User: Which surface of YtxJ, the bacillithiol system redox-active protein from Bacillaceae, does this 86-residue minibinder cover?
Target sequence: MSLVKLNEVEEFDNALSNEEKVLIFKNSVTCSISEAAFKELEAFTTDHPESRFFYLNVQDARPLSDYIAETFDVKHESPQALIIRRNNVVWHDSHWRVTSQMLDQKWEEA
Starting binder: NILKKFEKILEKAKNAKELTKNLEKFIEKELEKDPKKAKELFKAMKEFKKKFKSLAKKAGKFTENDILDVYDFMDAYIDYLEELIQ

Predicted structure:
Amino acid sequence: MSLVKLNEVEEFDNALSNEEKVLIFKNSVTCSISEAAFKELEAFTTDHPESRFFYLNVQDARPLSDYIAETFDVKHESPQALIIRRNNVVWHDSHWRVTSQMLDQKWEEA
Amino acid sequence: NILKKFEKILEKAKNAKELTKNLEKFIEKELEKDPKKAKELFKAMKEFKKKFKSLAKKAGKFTENDILDVYDFMDAYIDYLEELIQ
């Protein structure tokens, strides 16, 4: 259960409360660029079975997606990965740049 | 020229999913033929983005969420094409 889908703001706030650092991925179900990035995320999570990571589908959870952008003052994009520690975004990136290698590096550094 | 192709794809698409799929298919096919087309595709997509809301409303088949989804798609491809130009 390494990759957990979030739908509601409360679920996301609970994740932030329960984890020292949180990775959240904004996925789009209507975009091949997002599909490719999600496969990279899956590969990354497979290599970290002891950790929990989170995602949302923008089409299913646009209010949550907007909440994240507004709360952390990070421009909404999809696909987009954010790493949050102590309620601060320590890294984010989007689109083609979200690779398993980059996720691994940034998660370790966080 | 490429812009007109994007506009025709919008006109023919039944919904946002078909629009983004067919735009993607066209872009990838053009890059396969000639990777240096990335610059023309980039410029055309930026122009298409400027016109998109007006064209989508005129077409009358897209919800506000559909429009937002297509903007996310266009931004992702603009970013990708810009990377390829380098």
């Amino acid at each position: 259960m390494s990759l957990v889908k979030l739908n509601e703001v409360e679920e996301f706030d609970n994740a932030l409360s329960n984890e020292e650092k949180v990775l959240i991925f904004k996925n789009s179900v209507t975009c091949s660029i997002s599909e490719a990035a999600f496969k990279e995320l899956e590969a990354f999570t497979t290599d970290h079975p002891e950790s929990r990571f989170f995602y949302l589908n923008v089409q299913d959870a646009r209010p949550l997606s907007d909440y994240i952008a507004e709360t952390f003052d990070v421009k909404h994009e999809s696909p987009q990965a954010l790493i949050i520690r102590r309620n601060n975004v320590v890294w984010h990136d989007s689109h083609w740049r979200v690779t398993s290698q980059m996720l691994d590096q940034k998660w370790e550094e966080a | 020229n490429i812009l007109k192709k994007f506009e025709k794809i919008l006109e023919k698409a039944k919904n946002a999913k078909e629009l983004t799929k067919n735009l993607e298919k066209f872009i990838e096919k053009e890059l396969e033929k000639d990777p240096k087309k990335a610059k023309e595709l980039f410029k055309a997509m930026k122009e298409f983005k400027k016109k998109f809301k007006s064209l989508a409303k005129k077409a009358g088949k897209f919800t506000e969420n559909d429009i937002l989804d297509v903007y996310d798609f266009m931004d992702a491809y603009i970013d990708y094409l810009e990377e390829l130009i380098q």

Expert: It covers a patch of helices and loops, mostly with its fourth helix. Binder Asp69, Asp72 and Asp79 meet target Arg62, His76 and Arg97 respectively, while binder Ala76, Tyr77 and Tyr80 lie over target Ile33, His95 and Trp96. From the second helix, Thr20 and Glu24 reach target Thr30 and Ser32. All structures and binding effects here are model predictions, so experiments might show something different.

User: What happens if the binder takes threonine 20 to leucine and aspartate 72 to phenylalanine?

Expert: This mutant gives a predicted loss in binding. Leu20 has no hydroxyl to keep the hydrogen bond to the target's Thr30 backbone. Phe72 rests against target His76, but the aspartate's hydrogen bonds to His76 and Ser78 disappear. Nonpolar contact seems a poor substitute here.

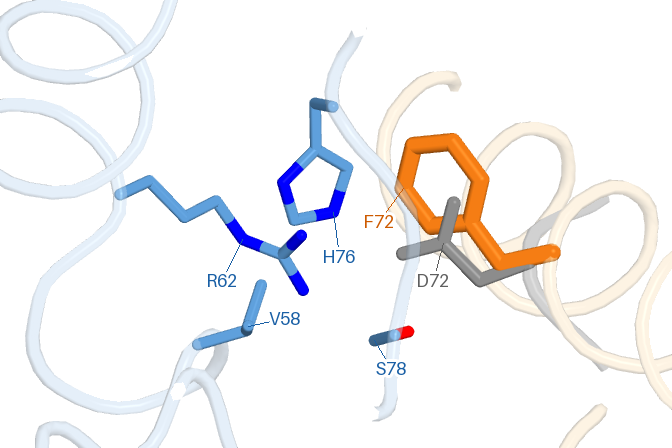
Aspartate 72 to phenylalanine, old side chain gray and new orange, with target Arg62, His76 and Ser78 in blue. Here and below, any dashes link polar atoms that lie close in one sampled model; a bond that most other predictions lack is treated as absent in the text.

User: And leucine 68 to proline with tyrosine 77 to methionine?

Expert: It is expected to be a much weaker binder. Pro68 nearly loses touch with target Arg62, as does Met77 with target Ile33. Proline may also distort the fourth helix, and a new salt bridge from binder Asp72 to Arg62 does not compensate.

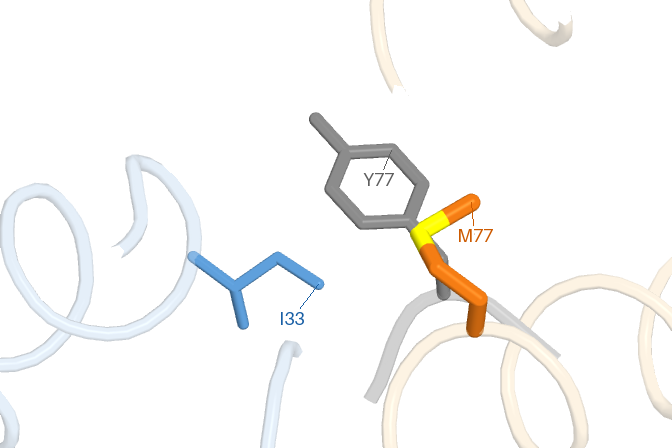
Tyrosine 77 to methionine, with target Ile33.

User: How about alanine 76 to histidine and aspartate 79 to glutamate?

Expert: They are predicted to impair binding greatly. The new histidine adds contact with target Trp96. Glu79 keeps the salt bridge to target Arg97, but loses the hydrogen bond to His95 and approaches the target's Glu77, where the two negative charges probably repel.

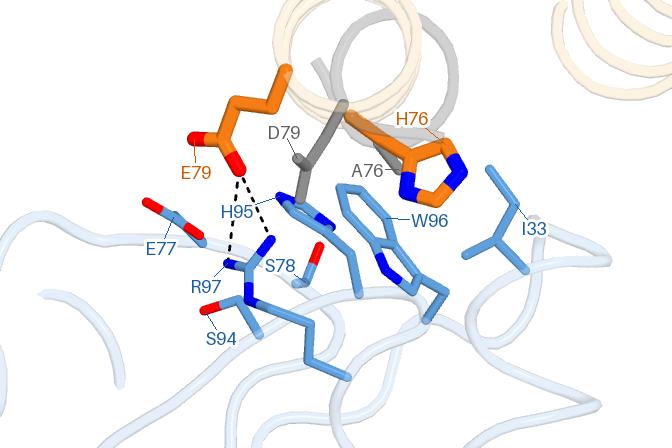
Aspartate 79 to glutamate and alanine 76 to histidine, with target Ile33, Glu77, His95, Trp96 and Arg97.

User: What about aspartate 72 to tyrosine with tyrosine 77 to isoleucine?

Expert: The result is a large predicted loss. Ile77 still meets target Ile33, though binder Ala76 no longer does. Tyr72 leans on target His76 without either of the aspartate's hydrogen bonds, again suggesting that a ring suits this polar spot poorly.

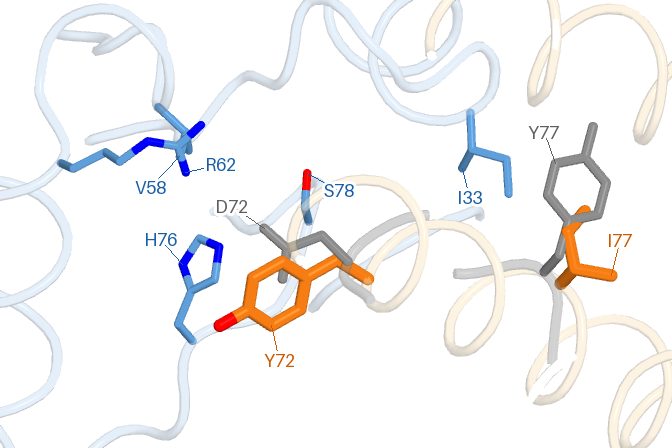
Aspartate 72 to tyrosine and tyrosine 77 to isoleucine, with target Ile33, His76 and Ser78.

User: And asparagine 65 to glutamine with tyrosine 80 to leucine?

Expert: This mutant is expected to be a stronger binder, and becomes the parent sequence. The longer Gln65 settles against target Arg62, which also gains a salt bridge from binder Asp72. Leu80 touches both Ile33 and Trp96 on the target, where tyrosine met only Trp96. Its branched, nonpolar shape plausibly fits that hydrophobic pair, though either replacement could be responsible.

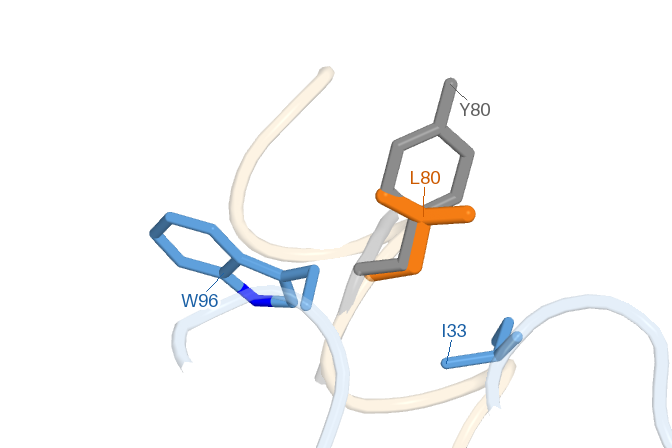
Tyrosine 80 to leucine, with target Ile33 and Trp96.

User: What do leucine 68 to aspartate and leucine 80 to tyrosine do?

Expert: They are predicted to impair binding. Asp68 stays against target Arg62 but forms no salt bridge. The restored Tyr80 keeps only target Trp96, and binder Ala76 also leaves Ile33, so thinner coverage of that isoleucine may contribute.

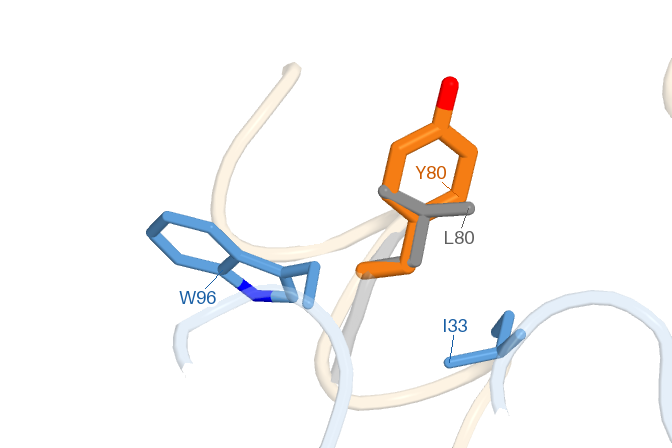
Leucine 80 to tyrosine, with target Ile33 and Trp96.

User: How do glutamate 24 to arginine and aspartate 72 to asparagine fare?

Expert: They bring a large predicted loss, with no reliable placement of the binder. In the parent sequence, Glu24 hydrogen-bonds to the side chain and backbone of target Ser32, while Asp72 engages target Arg62 and His76. Losing both negative charges may undo those links.

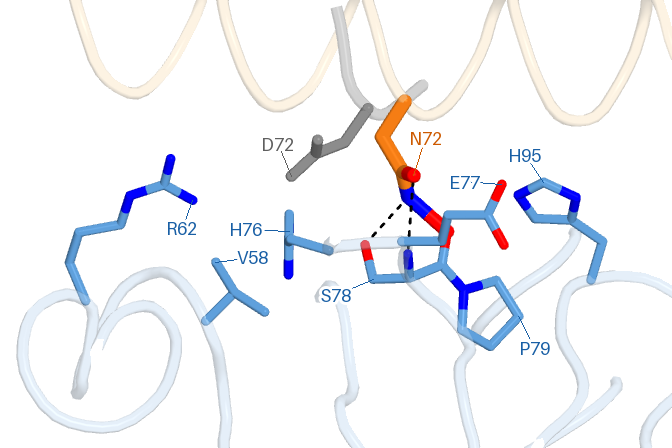
Aspartate 72 to asparagine, with target Arg62, His76 and Ser78.

User: And glutamine 65 to tyrosine with aspartate 79 to leucine?

Expert: A much weaker binder is expected, and its position on the target is uncertain, so new contacts cannot be read. Gln65 lay against target Arg62. Leucine can supply neither Asp79's hydrogen bond to target His95 nor its salt bridge to Arg97, which is one likely cause.

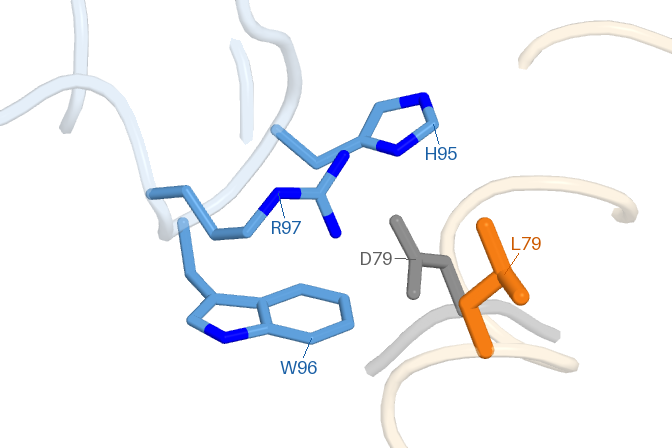
Aspartate 79 to leucine, with target His95, Trp96 and Arg97.

User: What about aspartate 75 to asparagine and leucine 80 to methionine?

Expert: This pair is predicted to impair binding severely. Binder residue 75 only grazes target His95 either way, though it loses its charge. Met80 keeps target Trp96 but gives up Ile33, as tyrosine does. That small contact change does not fully explain so large a drop.

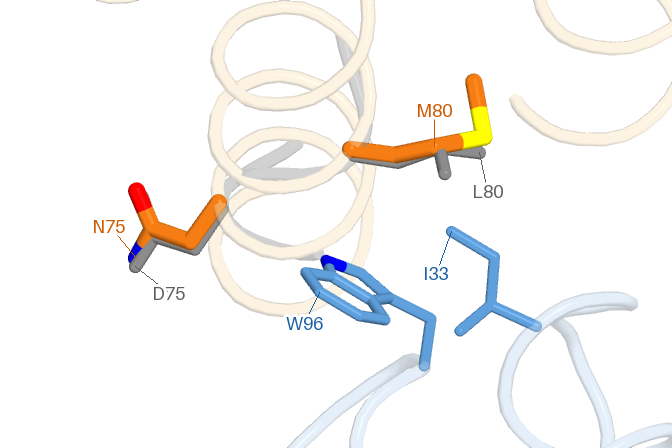
Leucine 80 to methionine and aspartate 75 to asparagine, with target Ile33 and Trp96.

User: And tyrosine 77 to arginine with aspartate 79 to glutamate?

Expert: The mutant shows a large predicted loss. Charged Arg77 only skims the target's nonpolar Ile33, and binder Glu24 loosens its hold on target Ser32. Glu79 keeps its bonds to target His95 and Arg97 this time, yet again sits near the target's Glu77, so its extra length may be a liability.

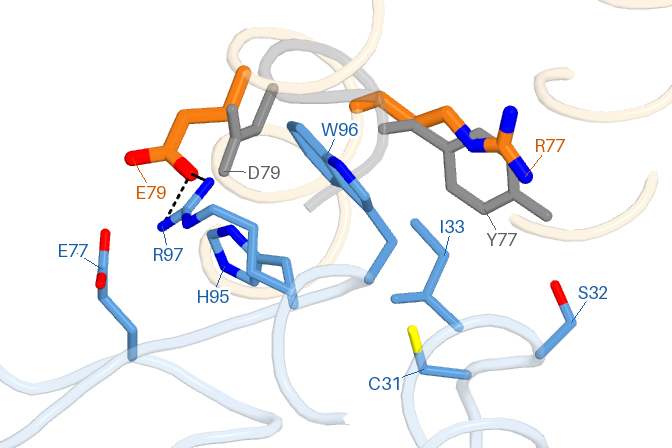
Aspartate 79 to glutamate and tyrosine 77 to arginine, with target Ile33, Glu77, His95 and Arg97.

User: How about glutamine 65 to leucine and leucine 68 to glutamate?

Expert: It is expected to be a weaker binder. Leu65 still lies along target Arg62, and Glu68 trades nonpolar contact with that arginine for a salt bridge, while binder Phe73 leaves target Cys31. Since binder Asp69 and Asp72 already pair with Arg62 in the parent sequence, a third acid may add little.

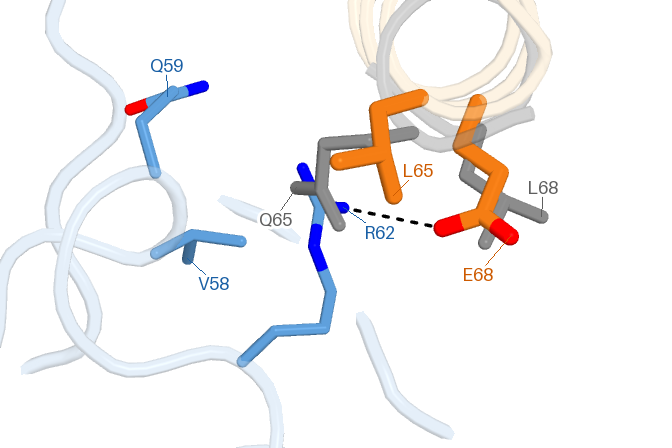
Glutamine 65 to leucine and leucine 68 to glutamate, with target Gln59 and Arg62.

User: What follows from glutamate 24 to leucine and alanine 76 to threonine?

Expert: A large predicted loss follows, without a dependable model of the complex. Leucine's side chain cannot hydrogen-bond to target Ser32. Threonine might also crowd the spot where alanine sits against target Ile33 and His95.

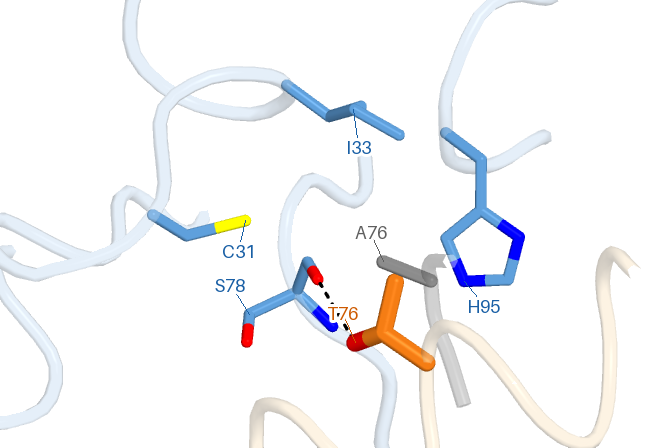
Alanine 76 to threonine, with target Cys31, Ile33 and His95.

User: And threonine 20 to leucine with aspartate 72 to asparagine?

Expert: These are predicted to impair binding greatly, and the binder cannot be placed with confidence. They remove the hydroxyl that could bond to target Thr30 and the charge that paired with target Arg62, probably weakening the grip of two helices at once.

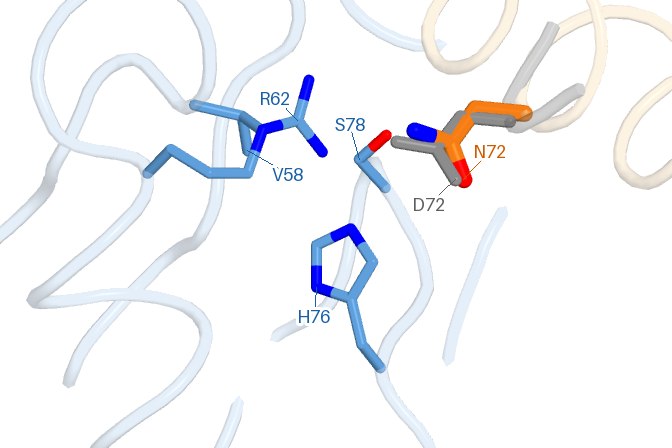
Aspartate 72 to asparagine, with target Val58, Arg62, His76 and Ser78.

User: What about aspartate 72 to asparagine with glutamate 83 to tyrosine?

Expert: This is expected to be a far weaker binder. Tyr83 touches target Trp96, as glutamate did. Asn72 keeps the hydrogen bond to target His76 but loses the salt bridge to Arg62, and binder Leu68 leaves that arginine too. Hydrogen bonding alone seems insufficient at position 72.

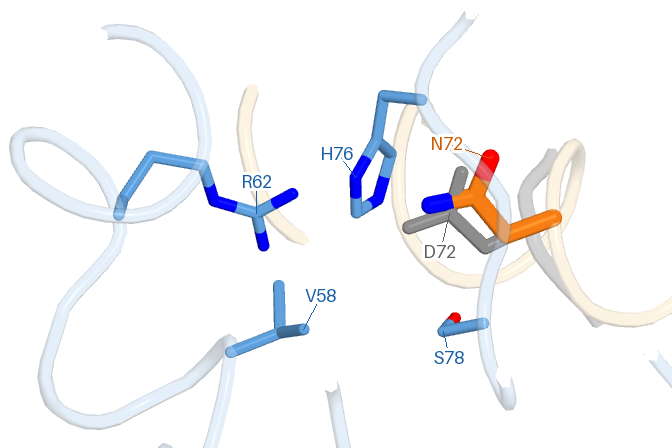
Aspartate 72 to asparagine, with target Arg62 and His76.

User: And glutamate 24 to leucine with aspartate 69 to glutamate?

Expert: The predicted loss is large. Glu69 preserves the contacts with target Gln59 and Arg62, but Leu24 forfeits both hydrogen bonds to target Ser32. Binder contacts with target Thr30, Cys31 and Ile33 also fall away, suggesting that Glu24 helps hold this whole stretch.

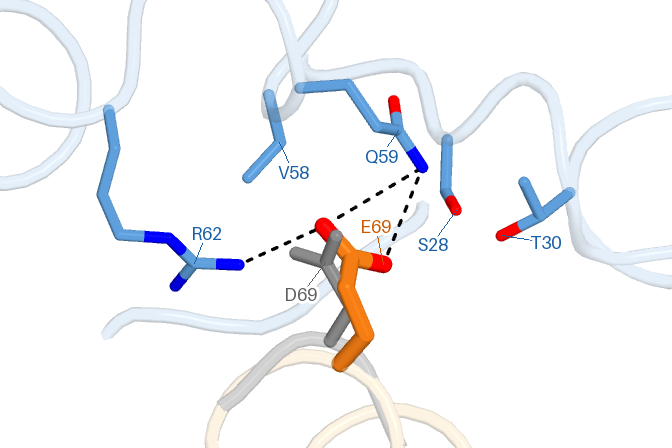
Aspartate 69 to glutamate, with target Gln59 and Arg62.

User: How about aspartate 75 to glutamate with glutamate 83 to tyrosine?

Expert: They are predicted to improve binding, and both enter the parent sequence. Where aspartate only brushed target His95, the longer Glu75 reaches the target's Lys75 and forms a salt bridge. Tyr83 offers an aromatic ring to target Trp96. It also appeared in a losing mutant alongside Asn72, so its own contribution is unclear.

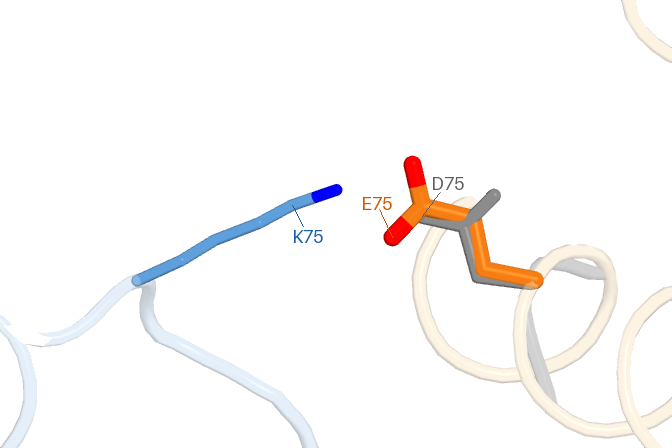
Aspartate 75 to glutamate, with target Lys75.

User: Which design comes out best overall?

Expert: That last mutant, a predicted gain over the start, with a confidently modelled interface. It carries asparagine 65 to glutamine, aspartate 75 to glutamate, tyrosine 80 to leucine and glutamate 83 to tyrosine.
Final binder: NILKKFEKILEKAKNAKELTKNLEKFIEKELEKDPKKAKELFKAMKEFKKKFKSLAKKAGKFTEQDILDVYDFMEAYIDLLEYLIQ

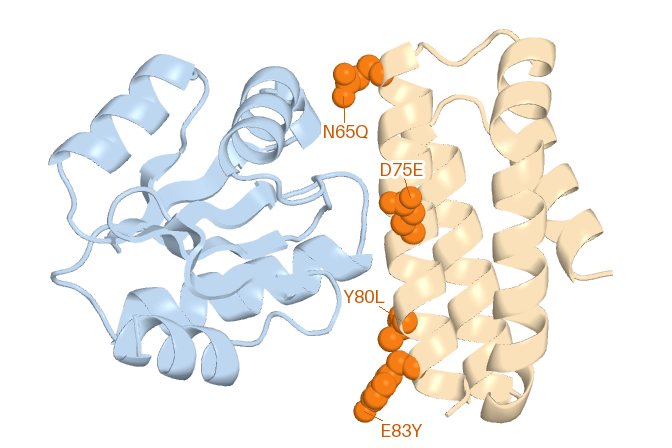
The final complex, target pale blue and binder pale orange, with side chains that differ from the start as orange spheres.

User: So what does this target want from a binder?

Expert: The predictions favor acids of suitable length around a hydrophobic patch, although paired replacements leave each position's role an inference. Binder Asp69 and Asp72 pair with target Arg62, with Asp72 also bonding to His76. Binder Asp79 serves target His95 and Arg97, and the longer Glu75 reaches target Lys75. On the second helix, Thr20 and Glu24 supply hydrogen bonds to target Thr30 and Ser32.

For packing, the predictions favor small Ala76, aromatic Tyr77 and branched Leu80 over target Ile33, with Leu80 and Tyr83 against target Trp96, and Leu68 and Gln65 beside target Arg62. They argue against neutral residues at binder position 72, leucine at 20, 24 or 79, larger side chains at 76, proline or acids at 68, and a glutamate at 79 that approaches the target's Glu77.